The binder covers a patch of strands and loops, with a touch of helix, on a copper-binding protein from Vitreimonas sp. Methionine, tryptophan, leucine and proline side chains lie there among polar groups and exposed backbone. The binder is a nanobody, numbered sequentially along its chain. Nothing here has been measured in a lab: structures and outcomes alike are computed predictions.

The target sequence, possibly a single domain: VPQSAEGVGVVRAIDARNNRITIAHEPIPALGWPSMVMAFQVHSADLLTGIAVGNRVNFTLVNHNGQPMVSALQAQR

The starting nanobody: QVQLVESGGGLVQAGGSLRLSCAASGFTSGIFMMAWYRQAPGKEREWVAAIIVSNGETKYADSVKGRFTISRDNAKNTVYLQMNSLKPEDTAVYYCYVNDWRGYWGQGTQVTVSA

Predicted starting complex, target first:
Amino acid sequence: VPQSAEGVGVVRAIDARNNRITIAHEPIPALGWPSMVMAFQVHSADLLTGIAVGNRVNFTLVNHNGQPMVSALQAQR
Amino acid sequence: QVQLVESGGGLVQAGGSLRLSCAASGFTSGIFMMAWYRQAPGKEREWVAAIIVSNGETKYADSVKGRFTISRDNAKNTVYLQMNSLKPEDTAVYYCYVNDWRGYWGQGTQVTVSA
Repeated sequence: VPQSAEGVGVVRAIDARNNRITIAHEPIPALGWPSMVMAFQVHSADLLTGIAVGNRVNFTLVNHNGQPMVSALQAQR
Repeated sequence: QVQLVESGGGLVQAGGSLRLSCAASGFTSGIFMMAWYRQAPGKEREWVAAIIVSNGETKYADSVKGRFTISRDNAKNTVYLQMNSLKPEDTAVYYCYVNDWRGYWGQGTQVTVSA
């Protein structure tokens, strides 16, 4: 099973104080994930720079000690 | 080997209630999220409710808020969906979804709500 996967979605909420981002993401078939609205921890606060609610984003998830964590995050176009 | 066993579906009158159960077994990794989806004939499978295992946070689709409650029994790795005030548009096959980094689906249980 892969330990990282790529996703795309729309940002629904940002909790910068707790380094969390909520994304309504499209399916991630490599993991058997359907589309979902999920809150994820972000690896570092730097990743949230320039990201706003309503942005469409590309992101990378890693399996961090049994929890999915965003390790890369970029606004599209 | 991973197994998801759903139960509790059936035929019910509009305004009635049903409680669905999904017993999860065979997971070697910790489960981080459990959810219910549904699929009506001719429609795409849609999300209904989810519960985050670590903190118990629950989320619901707008169409079911205030009527449905998701819960889990930590000791048994069992997730429930209490469905109250059922409407004919709730008629669907209901699927258990369990995520331990990989997503797993149950076989589904039929819920039919008659007028």

At the outset, the binder's CDR1 loop sets F32 against target W33, M38 and P68. In CDR3, W101 lies among target Q3, S4, L31, W33, L61, V62, N63 and P68, while binder Y37, Y97 and W105 gather around target P34. Every edit is to the binder. Each step starts from the current lead, initially this design, and its edits are dropped unless they improve on it.

Can the variant with M33Y, K59R and Y97R out-bind the current lead? No, it is predicted to fall far short, with no reliable docking. Y97 in CDR3 rests on target P34, whereas M33 in CDR1 and K59 in CDR2 only graze the target. Aromatic rings stack well on proline, so a flexible, charged arginine may be a poor substitute, though any of the edits could be responsible.

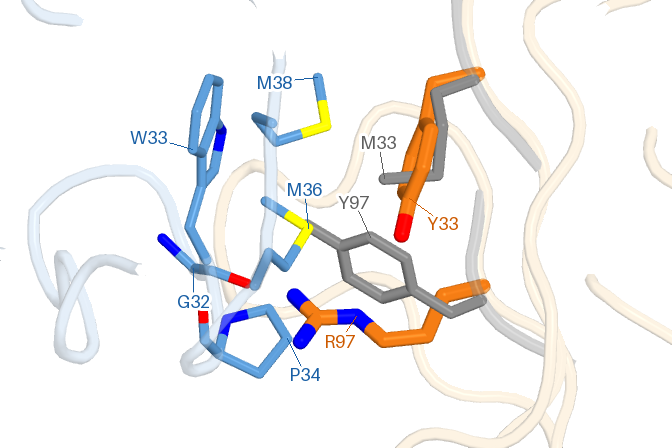
Y97R and M33Y, overlaid on the earlier pose, with old side chains in gray, new ones in orange and target G32, W33, P34, M36 and M38 in blue. Here and below, any dashes link polar atoms that lie close in one sampled model; only those that persist from model to model count as bonds in the text.

Should the variant with N99L and G103N be considered a downgrade? Yes, a predicted downgrade. In CDR3, L99 keeps the asparagine's contact with target W33 and adds M38. N103 touches target G32 and hydrogen-bonds to its backbone, but gives up the glycine's backbone bond to target L31. That loss may outweigh the added packing.

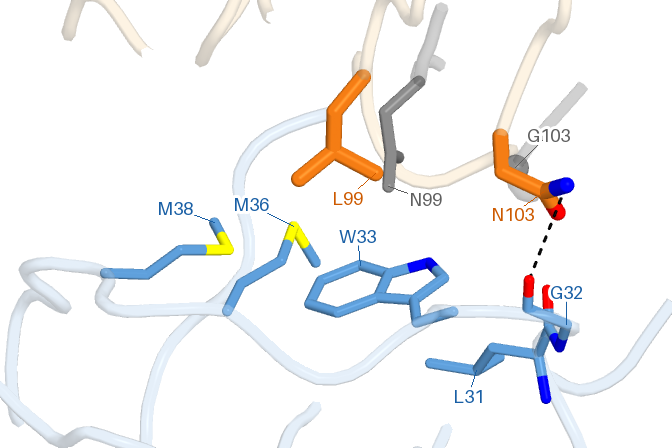
G103N and N99L beside target L31, G32, W33, M36 and M38.

How do M33I and Y97E affect recognition of the target? Predicted recognition suffers badly, and no convincing complex forms. M33 only brushes target M36 and M38, while glutamate at 97 again replaces the ring on target P34 with a charge. Neither sign of charge appears to suit that nonpolar spot, although position 33 changes both times too.

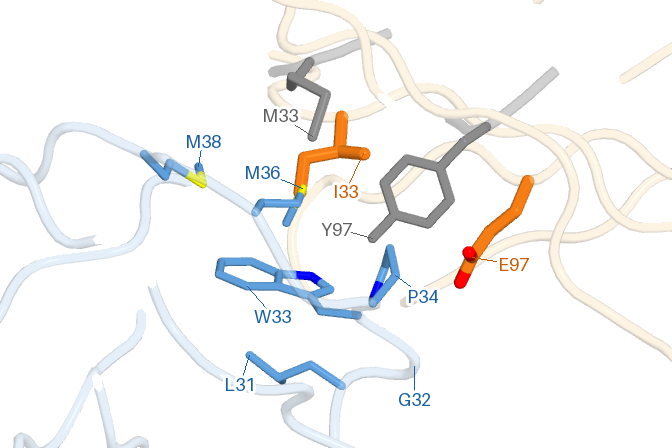
M33I and Y97E near target W33, P34, M36 and M38.

Weaker or stronger: the binder with F32Y, W101F and G103S? Stronger, by prediction, and it becomes the current lead with all three edits. Y32 keeps target M38 and P68, trades W33 for Q67, and gains a hydrogen bond to the backbone of target A39, as its hydroxyl allows. F101 loses the tryptophan's bond to target P2 but keeps most of its packing and its backbone bond to target W33, adding another to G66. S103 retains the bond to target L31 and adds one to G32.

Binder G30 and I31 also gain backbone bonds to target N65 and Q67. The smaller ring at 101 may let both loops settle closer, but the credit cannot be divided among the edits.

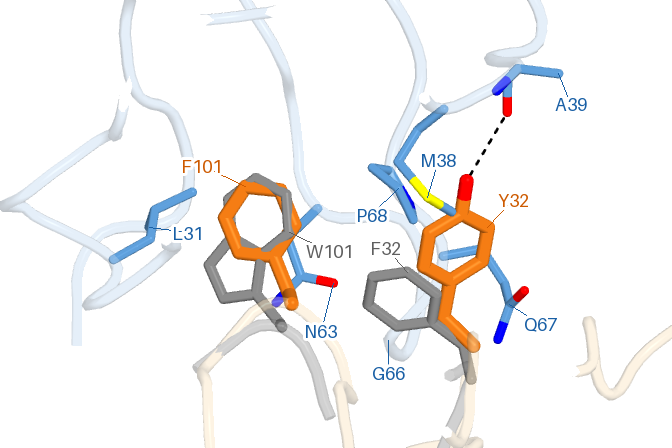
W101F and F32Y among target L31, M38, A39, N63, G66, Q67 and P68.

Can I31V with I52S out-bind the current lead? No, the prediction puts it far behind. V31 in CDR1 loses the backbone bond to target Q67, and S52 in CDR2 loses a faint contact with target M38. The backbone bonds from binder G30 and F101 to target N65, W33 and G66 vanish too, although binder Y37 regains target P34. The isoleucines may help support the loops in their binding shape.

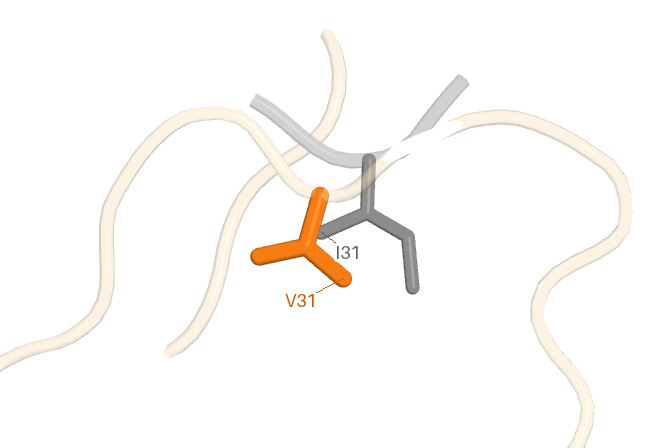
I31V, with no target residue close enough to be drawn.

Would Y32L, D100R and F101W amount to a downgrade? Yes, a large predicted one. L32 still meets target M38 and P68 but loses Q67 and the bond to A39. R100 in CDR3, like the aspartate, hardly reaches the target. W101 recovers its bond to target P2, yet the backbone bonds to target L31, N65, G66 and Q67 all disappear, suggesting that both loops sit less snugly.

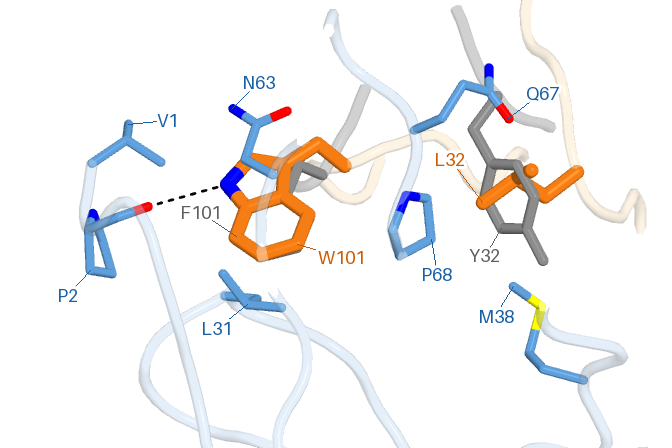
F101W and Y32L with target P2, L31, M38, N63, Q67 and P68.

What do S29A and D100S do to recognition? Predicted recognition improves, and both edits pass into the current lead. In CDR1, A29 nestles against target N65, which the serine only skimmed. S100 remains at the fringe of target G66, and binder Y37 returns to target P34. A methyl group may fit the rim better, or shedding a charge may help, but these modest contact changes do not settle it.

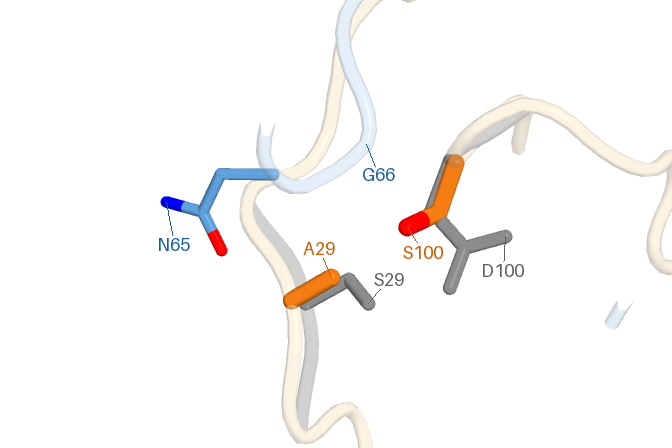
S29A and D100S beside target N65 and G66.

Is the binder weaker or stronger with Y32R, S100N and S103L? Much weaker in the prediction, which cannot place it with confidence. Arginine removes the ring lying on target M38 and P68, and leucine has no hydroxyl to offer the backbone of target G32. These seem likelier causes than the edit at peripheral position 100.

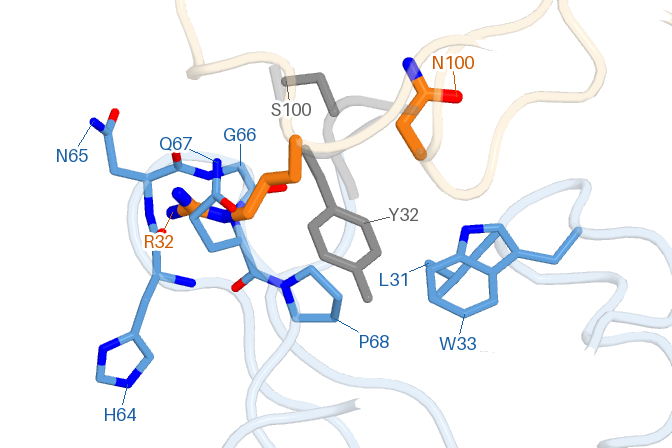
Y32R and S100N, overlaid on the earlier pose, near target W33, N65, G66, Q67 and P68.

Can a variant carrying Y32S, F101L and Y104R beat the current lead? No, it is expected to bind far less well, and no dependable pose emerges. Y104 in CDR3 has no consistent target contact, but the other edits remove two well-packed rings. Serine is probably too short to span target M38 and P68, and leucine may underfill the space between target L31, L61 and P68.

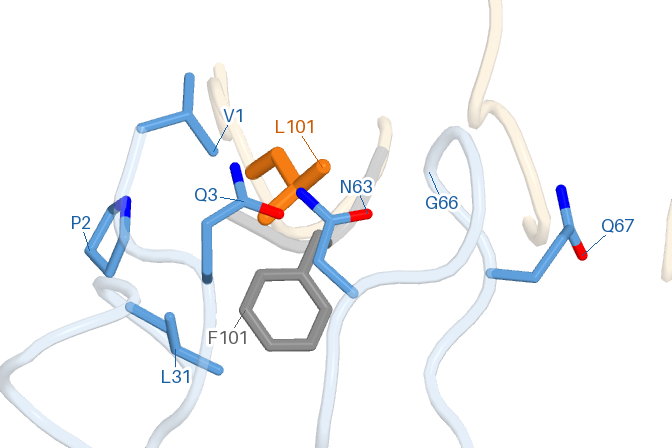
F101L, overlaid on the earlier pose, among target P2, Q3, L31, N63 and G66.

Does N99D with Y104N count as a downgrade? Yes, a steep predicted downgrade, with the docking left uncertain. Aspartate is close to asparagine in shape but would put a negative charge against target W33. Alternatively, Y104 may brace CDR3 without touching the target.

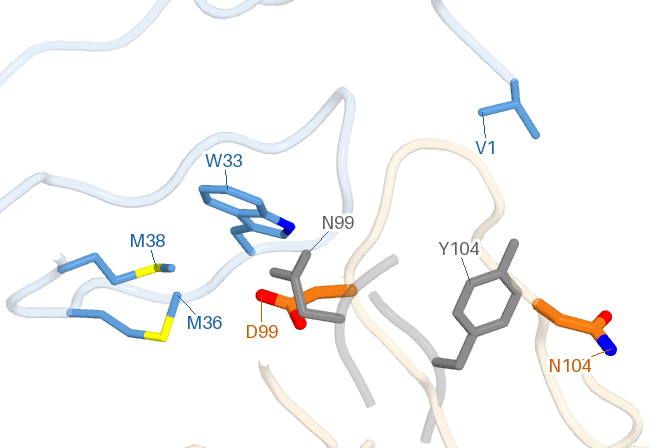
N99D and Y104N near target V1, W33, M36 and M38.

How is recognition affected by N99Q, F101S and S103N? It suffers greatly in the prediction, which finds no credible arrangement. Serine at 101 would leave the phenylalanine's largely nonpolar niche mostly empty, the likeliest problem. The other edits also enlarge the side chains facing target W33 and G32.

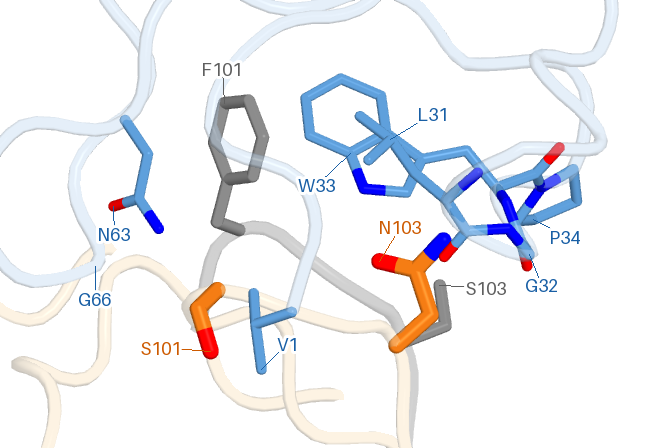
F101S and S103N, overlaid on the earlier pose, with target L31, G32, W33, P34 and N63.

Weaker or stronger: the binder with Y97D and R102S? Far weaker, as modelled, and without a trustworthy pose. Another charged residue replaces the ring on target P34, this time with M33 intact, which strengthens the case for tyrosine. However, serine also removes the long CDR3 side chain that rests on target V1.

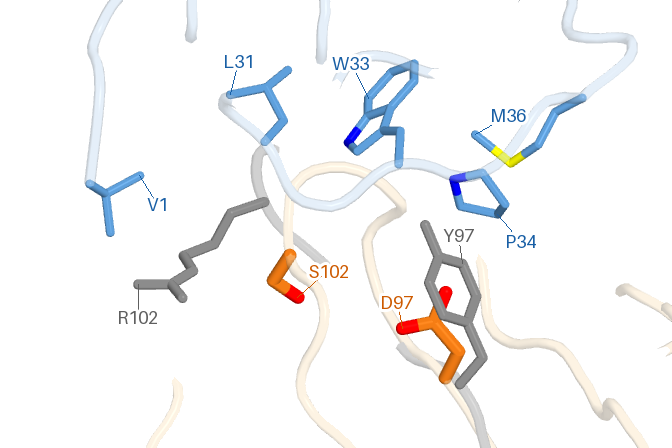
R102S and Y97D, overlaid on the earlier pose, near target V1, W33, P34 and M36.

Can N99L with F101W out-bind the current lead? No, it falls well short in the prediction. L99 again adds target M38, and W101 keeps both backbone bonds while bonding to target P2. Elsewhere, binder I31 loses its bond to target Q67 and binder Y37 leaves target P34. Added bulk may shift the surrounding interface, so local gains need not make a better design.

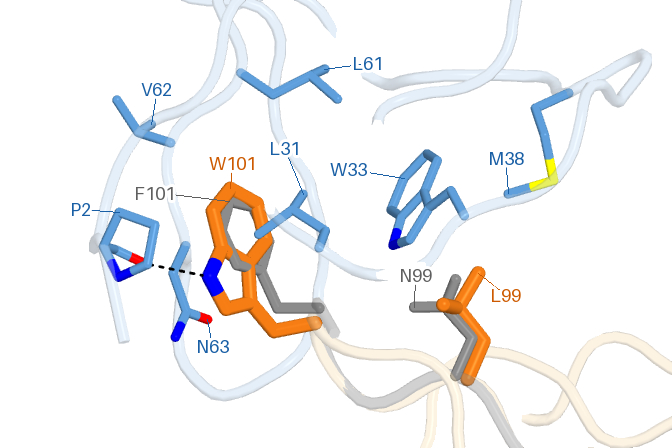
F101W and N99L among target P2, L31, W33, M38, L61 and N63.

Is the combination of Y32F, N99L and F101W a downgrade? Yes, a large one by prediction. F32 keeps the tyrosine's packing but cannot hydrogen-bond to target A39. L99 touches only target W33, and W101 again bonds to target P2. Binder A29 and Y37 lose their contacts, while Y97 gains target M36. Since N99L with F101W already fares badly, the cost of the missing hydroxyl is unclear.

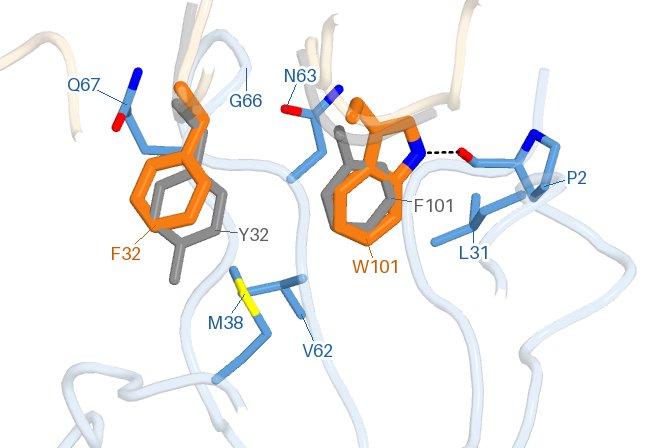
F101W and Y32F with target P2, L31, M38, N63, G66 and Q67.

What effect do G30N, Y32W and S103L have on recognition? Predicted recognition drops sharply. N30 in CDR1 keeps its backbone bond to target N65 and adds packing there. W32 spreads onto target W33 and F40 but loses the bond to A39, while L103 gains target W33 and loses the bond to G32. Binder I31 and W105 also let go of target Q67 and P34. Broader packing seems a poor exchange for well-placed hydrogen bonds.

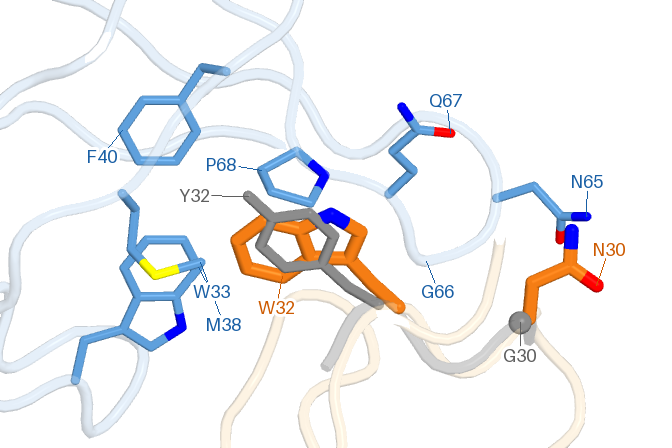
Y32W and G30N beside target W33, M38, F40, N65, Q67 and P68.

Do Y32F, S100E and R102Y make the binder weaker or stronger? Much weaker, according to a prediction that yields no settled complex. The edits remove the hydroxyl facing target A39, restore a negative charge near target G66 and put a rigid ring by target V1. Earlier leads dock with F32 and with an acid at 100, which casts some suspicion on R102Y.

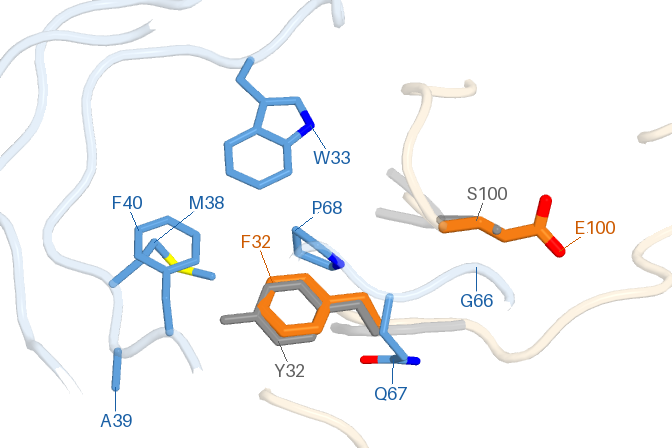
Y32F and S100E near target M38, A39, G66, Q67 and P68.

Can F101Y with R102K outdo the current lead? No, it is predicted to trail by a wide margin. Y101 keeps both backbone bonds and hydrogen-bonds to the backbone of target P2 and Q3, but its packing shifts from P2, Q3 and S4 to V1. K102 still rests on target V1, and binder Y97 gains target M36. The contacts do not readily explain so large a drop from such conservative edits.

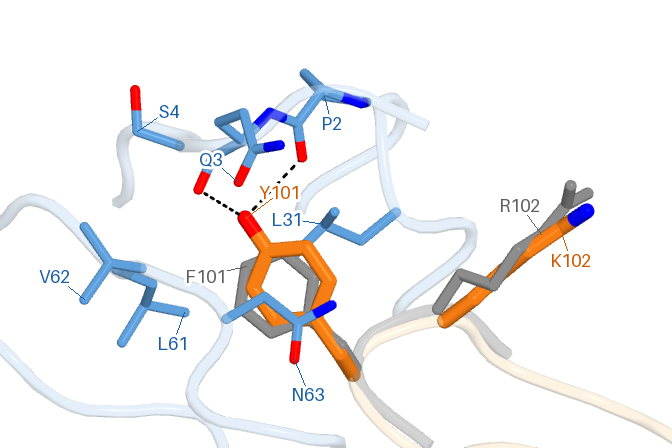
F101Y and R102K with target P2, Q3, S4, L31, L61 and N63.

Should F101V, S103L and Y104L be judged a downgrade? Yes, a severe predicted downgrade, and the binder docks differently. V101 merely brushes target R20, L103 leaves target L31 and G32 for R20, A39 and Q41, and L104, like the tyrosine, makes no lasting contact. Valine is plausibly too small to anchor CDR3 in its former place.

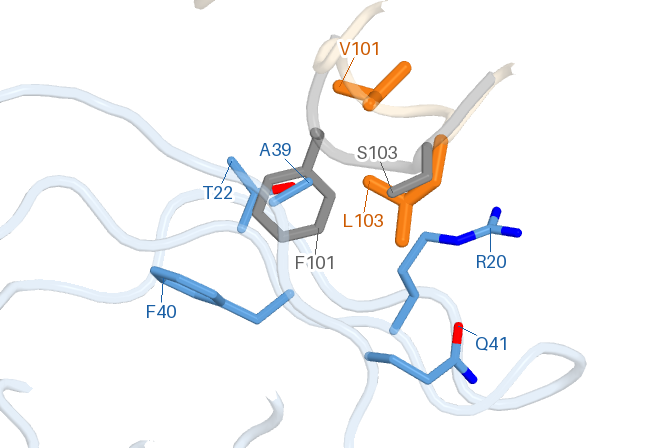
F101V and S103L by target R20, T22, A39, F40 and Q41, with the old binder overlaid on the new pose.

How does recognition respond to N55T and N99G? It is predicted to suffer heavily, with no secure docking. N55 in CDR2 only skims target R20. Glycine at 99 removes the side chain lying on target W33 and may loosen CDR3, making it the more likely cause.

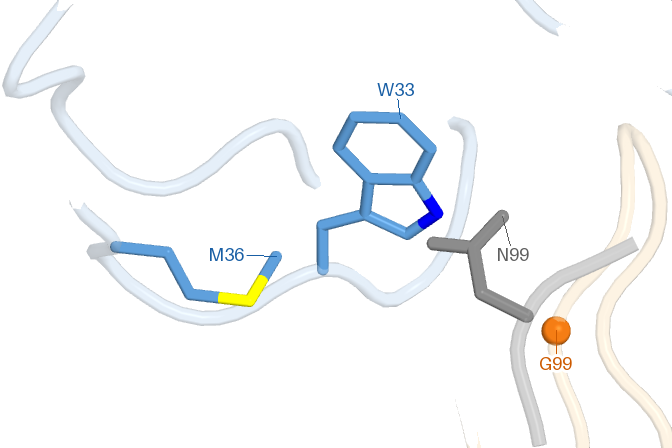
N99G near target W33 and M36.

The best design overall carries S29A, F32Y, D100S, W101F and G103S. Its modelled interface is confident, and its predicted binding is far better than the starting design's.

Its sequence: QVQLVESGGGLVQAGGSLRLSCAASGFTAGIYMMAWYRQAPGKEREWVAAIIVSNGETKYADSVKGRFTISRDNAKNTVYLQMNSLKPEDTAVYYCYVNSFRSYWGQGTQVTVSA

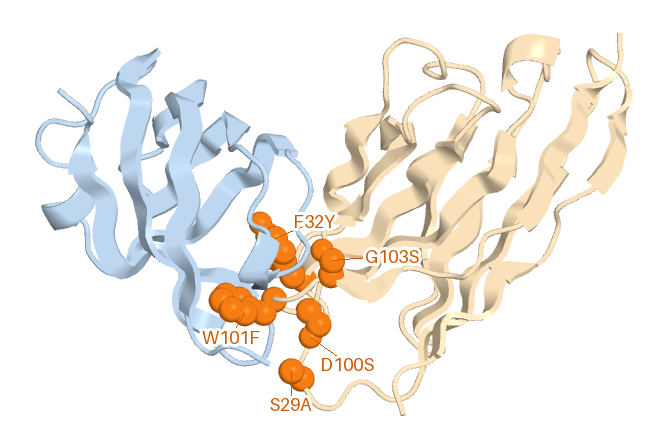
The whole final complex, with the target pale blue, the binder pale orange and the side chains that differ from the start as orange spheres.

The predictions favor two aromatic anchors on the binder, with the caveat that no edit is tested alone. Phenylalanine at 101 fills the space lined by target L31, L61, V62 and P68 while its backbone bonds to target W33 and G66. Tyrosine at 32 covers target M38 and P68 and reaches the backbone of A39.

Around these, the predictions favor small side chains at 29, 100 and 103, with serine at 103 bonding to target L31 and G32. They also favor keeping G30 and I31 against target N65 and Q67, asparagine at 99 against target W33, arginine at 102 against target V1, and the rings of Y37, Y97 and W105 around target P34.

They argue against charge at 97, resizing either anchor, replacing N99, and trading hydrogen bonds for bulk. Even I52 and Y104, which scarcely meet the target, are best changed with caution. This surface appears to reward a close fit to its exposed backbone more than extra hydrophobic contact.